The target is a TetR-like C-terminal domain-containing protein from Paenibacillus.

Target sequence: MNRQTFYYHFQDIYDLLGWIYITEALGAIQNNKSYATWQQGLLIILEYVESNKALCMNTCRSLGKEHLEMFLNQVLFELLSNVINEVSDSRAISEKDKTFIVQFYSHAFAGTLLDWIEDGMKTPCEAIVNHIIRLMDGRFMDAVERFKN

Starting minibinder sequence: SEDDEPLTPEELKKVAELVATFVQLVPKEERPEMKERHLKVIRNSGRSPEMKALLAALIARGFTIAIERANQ

Backbone model:
Amino acid sequence: MNRQTFYYHFQDIYDLLGWIYITEALGAIQNNKSYATWQQGLLIILEYVESNKALCMNTCRSLGKEHLEMFLNQVLFELLSNVINEVSDSRAISEKDKTFIVQFYSHAFAGTLLDWIEDGMKTPCEAIVNHIIRLMDGRFMDAVERFKN
Amino acid sequence: SEDDEPLTPEELKKVAELVATFVQLVPKEERPEMKERHLKVIRNSGRSPEMKALLAALIARGFTIAIERANQ
């Protein structure tokens, strides 16, 4: 393996380590990314973070929250992209507008989860997910309807 | 070109030592499962066979270093 190829894919060790955890989490939610199942996908993400609690807490303490924030945003973007794509299947909405909607909610979800992590994960995963579900009731459809041409 | 040269033994050691430092962020009783999870992700990835072999070697070496540090 040559030096250029390695560093093209991994600019530092945290790119490699981040890639491993993102890949594992994406595999775990693979069958729970639909409009009907995203709630279970979200629970899987929280449970994944909780099952790696020592790593998550020590990463925030030692390296700052940026790595964990990046992990959350990437995994949530994949989850929500699949939901928004499904909801917008028969609607005239641009790819740019879909991306904006997904990015907006990904940041909101990631921020909420990051706060939960920084507070020590004291609130049960199901309670966090249930609050998000109640807030999001009908909101994916509403968002797509607002941006349709 | 110069960028086509293999990673040196020193570069490989430095990367493995950084992996070891990251591994030390978890309790040592969790590290064997963490290692197997890392190797599984690498094996199942779409990376080239050569990249998979390099990554697996770096990960395995980093865990070995972390174990040795914990026993000293």

All structures and outcomes described here are computed predictions, and none has been tested by experiment.

## Mutant 1: Leu54 and Leu55

The substitutions p.Leu54Asp and p.Leu55Ala alter the binder's third helix, where Leu54 rests against target Met1 and Phe6, and Leu55 against target Phe10 and Leu16. The result is a large predicted loss, so the starting design remains the running best. The mutant cannot be placed reliably on the target, probably because adding a charge and shortening a side chain together spoil a hydrophobic patch.

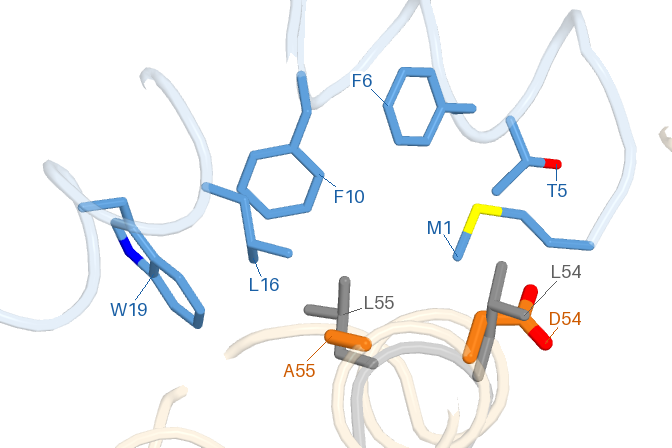
Binder substitutions p.Leu54Asp and p.Leu55Ala, with old side chains gray, new ones orange, and target residues including Phe6, Phe10 and Leu16 blue. Dashes in these pictures mark polar contacts in a single prediction; only those that persist from model to model count as bonds in the text.

## Mutant 2: Asp4 and Arg37

This mutant combines p.Asp4Glu and p.Arg37Phe. Binder Asp4, in the N-terminal loop, only grazes the target, whereas Arg37 in helix 2 forms a salt bridge with target Glu24 and hydrogen bonds with target Tyr48 and Asn52. The pair greatly underperforms in silico. No dependable binding mode emerges, plausibly because phenylalanine can supply none of arginine's polar bonds.

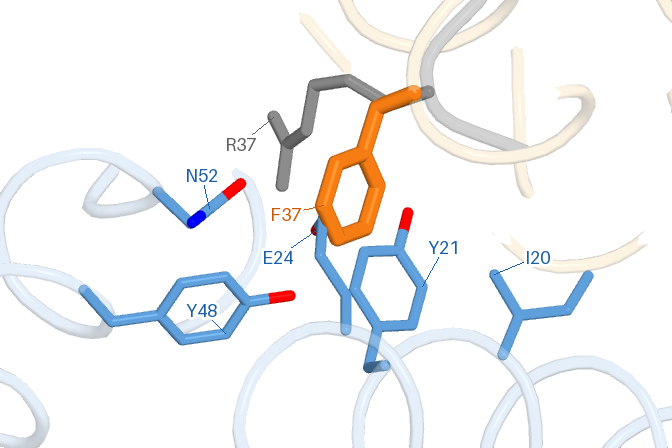
The p.Arg37Phe substitution, overlaid on the earlier pose near target Glu24, Tyr48 and Asn52.

## Mutant 3: Pro27

In the loop after the binder's first helix, p.Pro27Glu replaces a proline that touches target Ala54. A large predicted loss follows. The binder's placement becomes uncertain, suggesting that proline's rigidity or its nonpolar ring helps seat this loop.

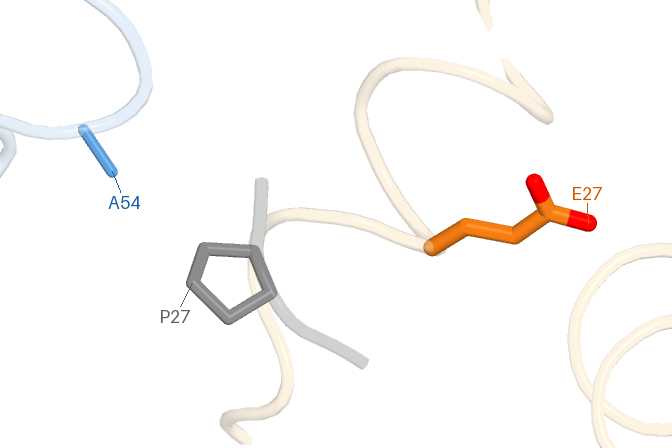
The p.Pro27Glu substitution, overlaid on the earlier pose beside target Ala54.

## Mutant 4: Phe22 and Arg47

Here p.Phe22Tyr accompanies p.Arg47Met. Binder Phe22, in helix 1, contacts target Leu17, Tyr21 and Leu55, while binder loop residue Arg47 hydrogen bonds to target His9 and lies against Trp19. The prediction is essentially unchanged, and neither substitution is kept. Tyrosine retains the old partners and adds target Tyr14; methionine loses the hydrogen bond but touches target His9, Phe10 and Trp19. Both may be tolerated, or their effects may cancel.

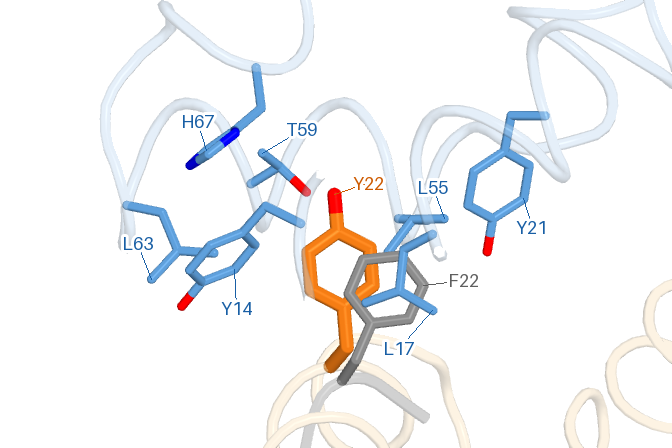
The p.Phe22Tyr substitution among target Tyr14, Leu17, Tyr21 and Leu55.

## Mutant 5: Asp4 and Met51

The substitutions are p.Asp4Asn and p.Met51Ile. Binder Asp4 brushes target Asn2 and Gln4, while Met51 in helix 3 reaches target Met1, Thr5, Phe6 and His9. This mutant underperforms in silico. Asparagine stays peripheral, but isoleucine keeps only target Met1, so a shorter, branched side chain may be unable to span the same surface.

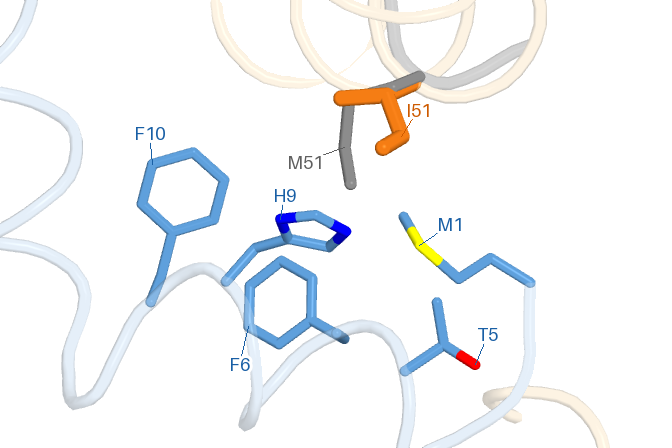
The p.Met51Ile substitution with target Met1, Thr5, Phe6 and His9.

## Mutant 6: Lys14

On binder helix 1, p.Lys14Ile replaces a lysine with no stable target partner. The mutant is about level with the running best and is set aside. Isoleucine finds no lasting contact either, which may explain the indifference.

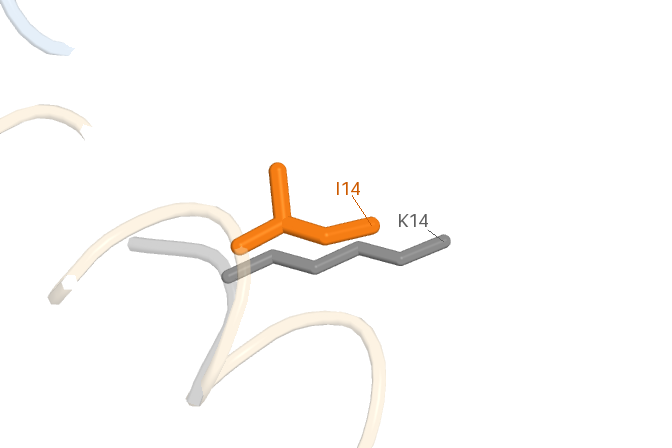
The p.Lys14Ile substitution, with no target residue near enough to draw.

## Mutant 7: Phe22

With p.Phe22Leu, the binder gives up the ring that meets target Leu17, Tyr21 and Leu55. The outcome is a predicted loss. Leucine touches target Tyr14 and Leu17 but misses Tyr21 and Leu55. Since tyrosine preserves those contacts, this site seems to prefer the reach of an aromatic ring.

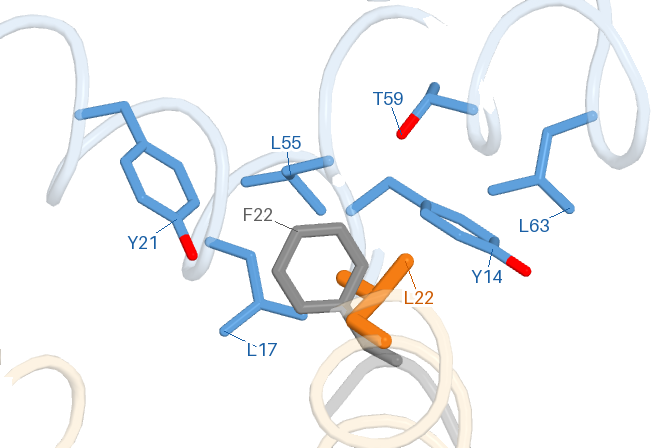
The p.Phe22Leu substitution among target Tyr14, Leu17, Tyr21 and Leu55.

## Mutant 8: Pro6 and Ile59

Next come p.Pro6Ala and p.Ile59Thr. Binder loop residue Pro6 skims the target's N-terminus, and Ile59 in helix 3 leans on target Ile20. Together they bring a large predicted loss. The complex is too uncertain to interpret; a looser loop and a polar group at a hydrophobic contact could each contribute.

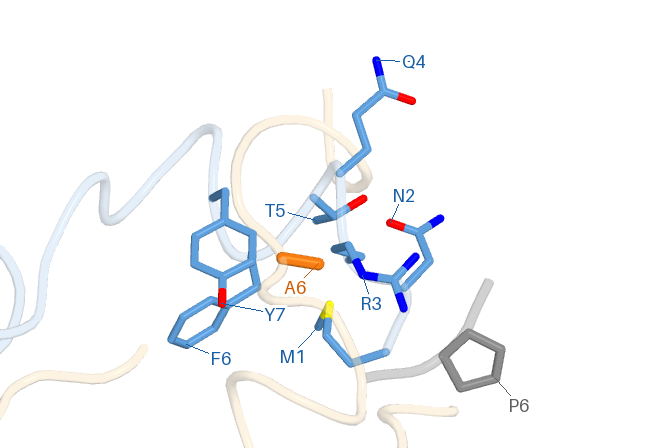
The p.Pro6Ala substitution, overlaid on the earlier pose near target Met1, Asn2 and Arg3.

## Mutant 9: Val41 and Leu55

This mutant carries p.Val41Leu and p.Leu55Arg. Binder Val41, in helix 2, nestles among target Ile20, Thr23 and Glu24, and binder Leu55 meets target Phe10 and Leu16. It underperforms in silico by a wide margin. No trustworthy arrangement is found, perhaps because of extra bulk at one site, a charge among nonpolar groups at the other, or both.

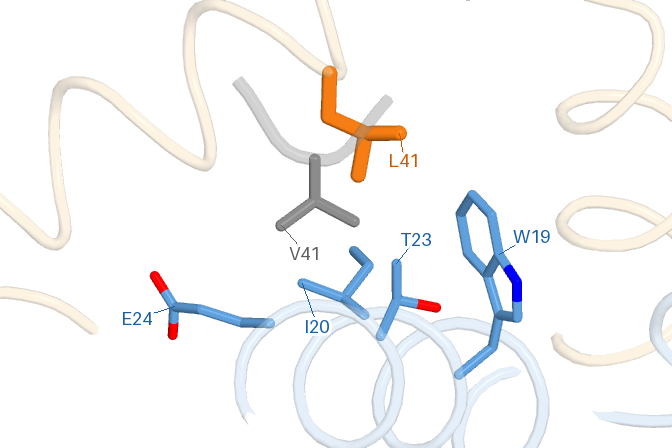
The p.Val41Leu substitution, overlaid on the earlier pose with target Trp19, Ile20, Thr23 and Glu24.

## Mutant 10: Lys14 and Arg47

Now p.Lys14Ile is paired with p.Arg47Phe. Binder Lys14 lacks a stable partner, while Arg47 engages target His9 and Trp19. The mutant outperforms the starting design in silico and becomes the running best, carrying both substitutions forward.

The isoleucine still makes no lasting contact, but the phenylalanine lies against target His9, Phe10 and Trp19. Because p.Lys14Ile alone is neutral, the gain probably comes from fitting a ring into this aromatic cluster. Elsewhere, binder Asp4 gains hydrogen bonds to target Thr5 and the Arg3 backbone.

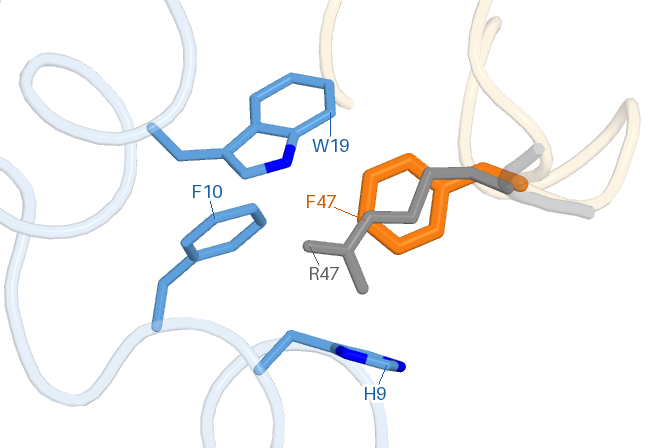
The p.Arg47Phe substitution with target His9, Phe10 and Trp19.

## Mutant 11: His38 and Ile42

Both p.His38Ile and p.Ile42Leu fall in binder helix 2. His38 contacts target Ile20 and Tyr21, hydrogen bonding to the latter, while binder Ile42 just grazes target Trp19. A predicted loss results. The new leucine remains marginal, and the new isoleucine keeps only target Ile20, making the missing interaction with target Tyr21 a plausible cause.

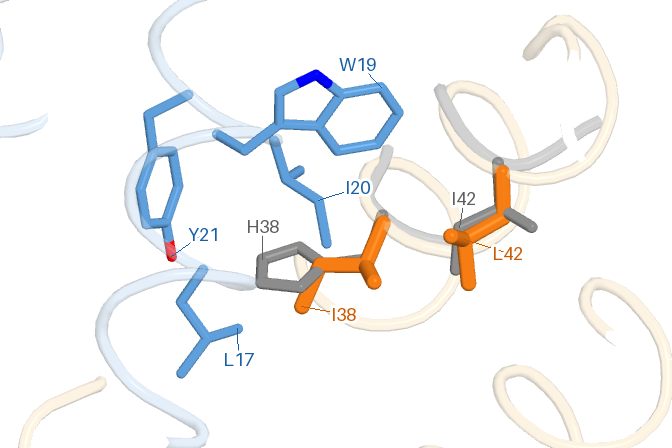
The p.His38Ile and p.Ile42Leu substitutions with target Trp19, Ile20 and Tyr21.

## Mutant 12: Glu5 and Glu50

Here the substitutions are p.Glu5Pro and p.Glu50Phe. Binder loop residue Glu5 shares a backbone hydrogen bond with target Arg3, and Glu50 in helix 3 brushes target Asn2. The predicted loss is large. Proline keeps the backbone bond and phenylalanine reaches target Met1, so local contacts do not explain it. Farther away, binder Val15 and Leu25 lose touch with target Ile13 and Leu55, respectively.

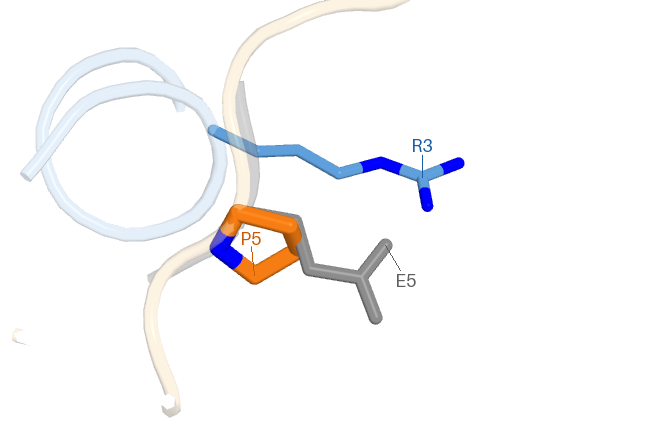
The p.Glu5Pro substitution beside target Arg3.

## Mutant 13: Arg37 and Phe47

This mutant joins p.Arg37Lys to p.Phe47Met. Binder Arg37 bonds with target Glu24, Tyr48 and Asn52, and binder Phe47 occupies the aromatic cluster. It underperforms the running best in silico. Lysine only skims target Glu24, and methionine keeps target Phe10 and Trp19 but loses His9. Either could matter; positive charge alone apparently does not reproduce the bonds of arginine's longer, forked side chain.

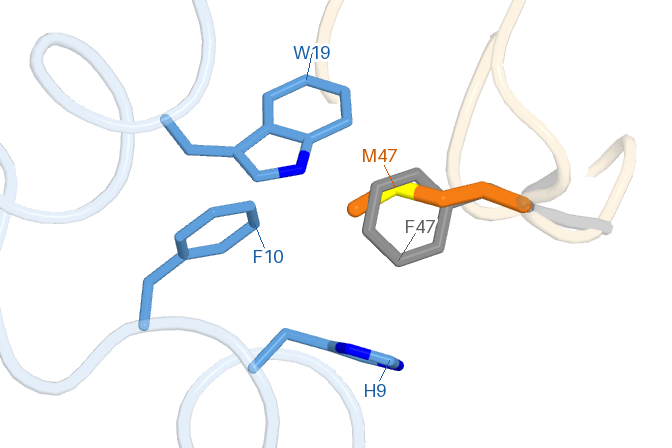
The p.Phe47Met substitution with target His9, Phe10 and Trp19.

## Mutant 14: Glu5

The single substitution p.Glu5Tyr changes the binder residue whose backbone pairs with target Arg3. It gives a predicted loss. Tyrosine holds no steady contact, and neighboring binder Asp4 loses its hydrogen bond to target Thr5, suggesting that the loop shifts.

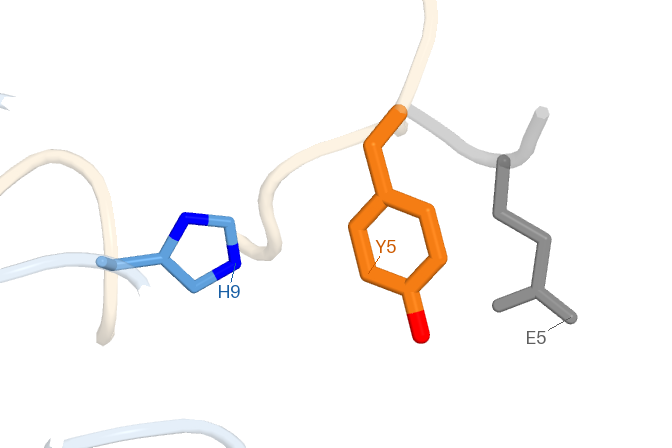
The p.Glu5Tyr substitution near target His9, with the old binder overlaid on the new pose.

## Mutant 15: Val41

This time p.Val41Leu comes alone, replacing a binder valine surrounded by target Trp19, Ile20, Thr23 and Glu24. The mutant heavily underperforms in silico. Leucine retains only target Ile20 and Glu24, and binder Arg37 loses its hydrogen bond to target Tyr48. The larger side chain probably wedges a snug site apart, which would also fit mutant 9.

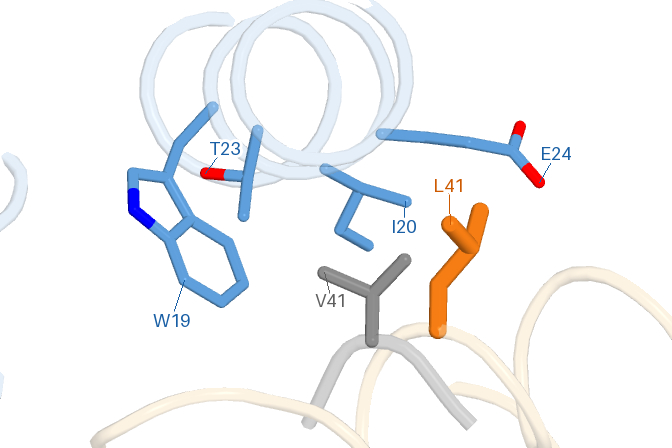
The p.Val41Leu substitution among target Trp19, Ile20, Thr23 and Glu24.

## Mutant 16: Gln24

In binder helix 1, p.Gln24Lys replaces a glutamine with no consistent target contact. A predicted gain makes this the running best. Lysine has no steady partner either, so direct contacts offer no explanation. The effect may be indirect: binder Met34 now meets target Tyr21, and the binder's Leu18 backbone hydrogen bonds to target Tyr14.

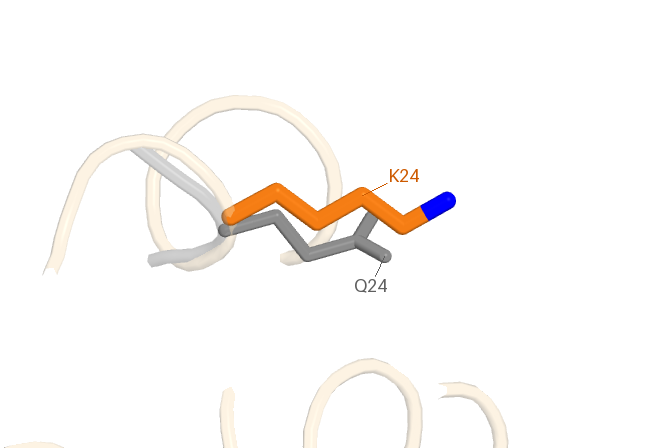
The p.Gln24Lys substitution, with no target residue near enough to draw.

## Mutant 17: Ala16 and Glu17

The neighboring substitutions p.Ala16Asp and p.Glu17Gln change binder helix 1 residues that lack stable target partners. This mutant strongly outperforms the running best in silico and replaces it. The aspartate stays unengaged, while the glutamine settles against target Ile13. Binder Glu10 now touches target Tyr7, and binder Ile14 reaches target Phe6 and Tyr7, although binder Asp4 loses contacts. Moving the negative charge by one position may let the helix seat better, but neither substitution can be credited alone.

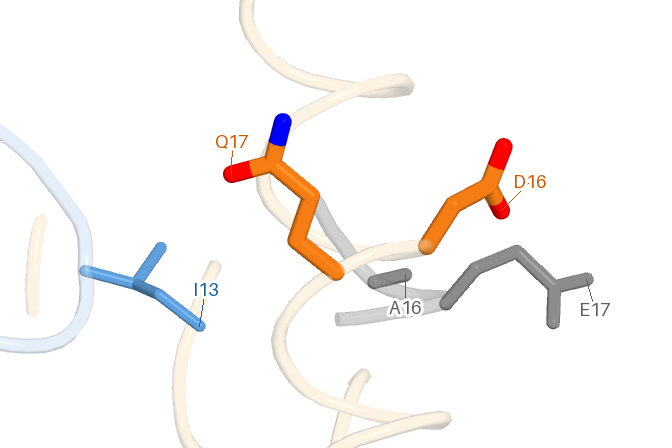
The p.Ala16Asp and p.Glu17Gln substitutions with target Ile13.

## Mutant 18: Glu10 and Ile42

Here p.Glu10Arg accompanies p.Ile42Phe. Binder Glu10, in helix 1, rests on target Tyr7, while binder Ile42 lightly touches target Trp19 and Ile20. The result is a predicted loss. Arginine keeps target Tyr7, and phenylalanine engages target Leu16, Trp19 and Ile20. However, binder Ile14, Ser45 and Phe47 lose target Tyr7, Trp19 and His9, respectively, so the larger side chains may displace useful neighbors.

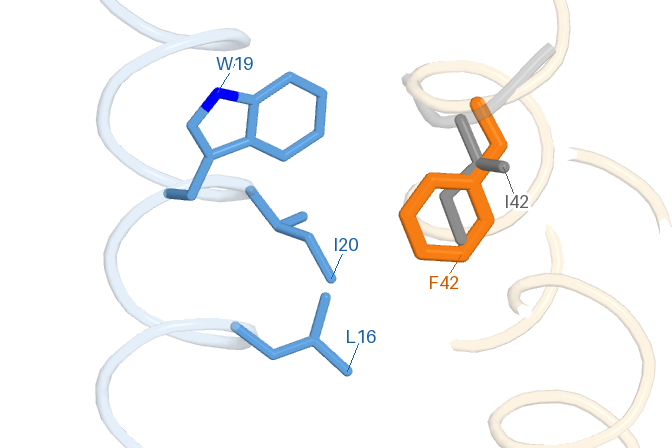
The p.Ile42Phe substitution with target Leu16, Trp19 and Ile20.

## What the predictions favor

The overall best is mutant 17, a large predicted gain over the start with a confidently modelled interface. It carries p.Lys14Ile, p.Ala16Asp, p.Glu17Gln, p.Gln24Lys and p.Arg47Phe.

Final sequence: SEDDEPLTPEELKIVDQLVATFVKLVPKEERPEMKERHLKVIRNSGFSPEMKALLAALIARGFTIAIERANQ

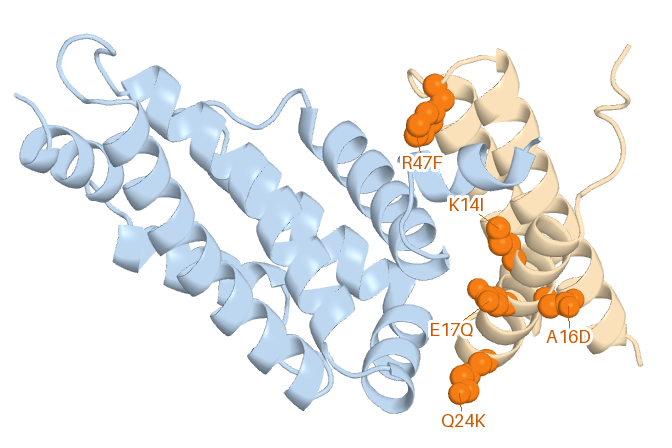
The final complex, with the target pale blue, the binder pale orange and side chains that differ from the start as orange spheres.

The predictions favor a mostly hydrophobic binder face with well-placed polar anchors. Aromatic rings suit binder position 47, against target His9, Phe10 and Trp19, and position 22, against target Leu17. In helix 2, they favor Arg37 for its salt bridge to target Glu24, His38 for its hydrogen bond to target Tyr21, and a compact valine at position 41. In helix 3, flexible Met51 and nonpolar Leu55 and Ile59 cover target residues including His9, Phe10, Leu16 and Ile20. The evidence for binder positions 37 and 38 and for helix 3 comes only from paired substitutions.

Along binder helix 1, the predictions favor Asp16 together with Gln17, and Lys24, which touches target Ser62 in the final model. Positions that begin without contacts can therefore be worth varying.

They disfavor charged or polar groups on helix 3's hydrophobic face, leucine at binder positions 22 or 41, glutamate in place of Pro27, and tyrosine in place of Glu5. Added bulk also deserves caution wherever its new contacts come at a neighbor's expense.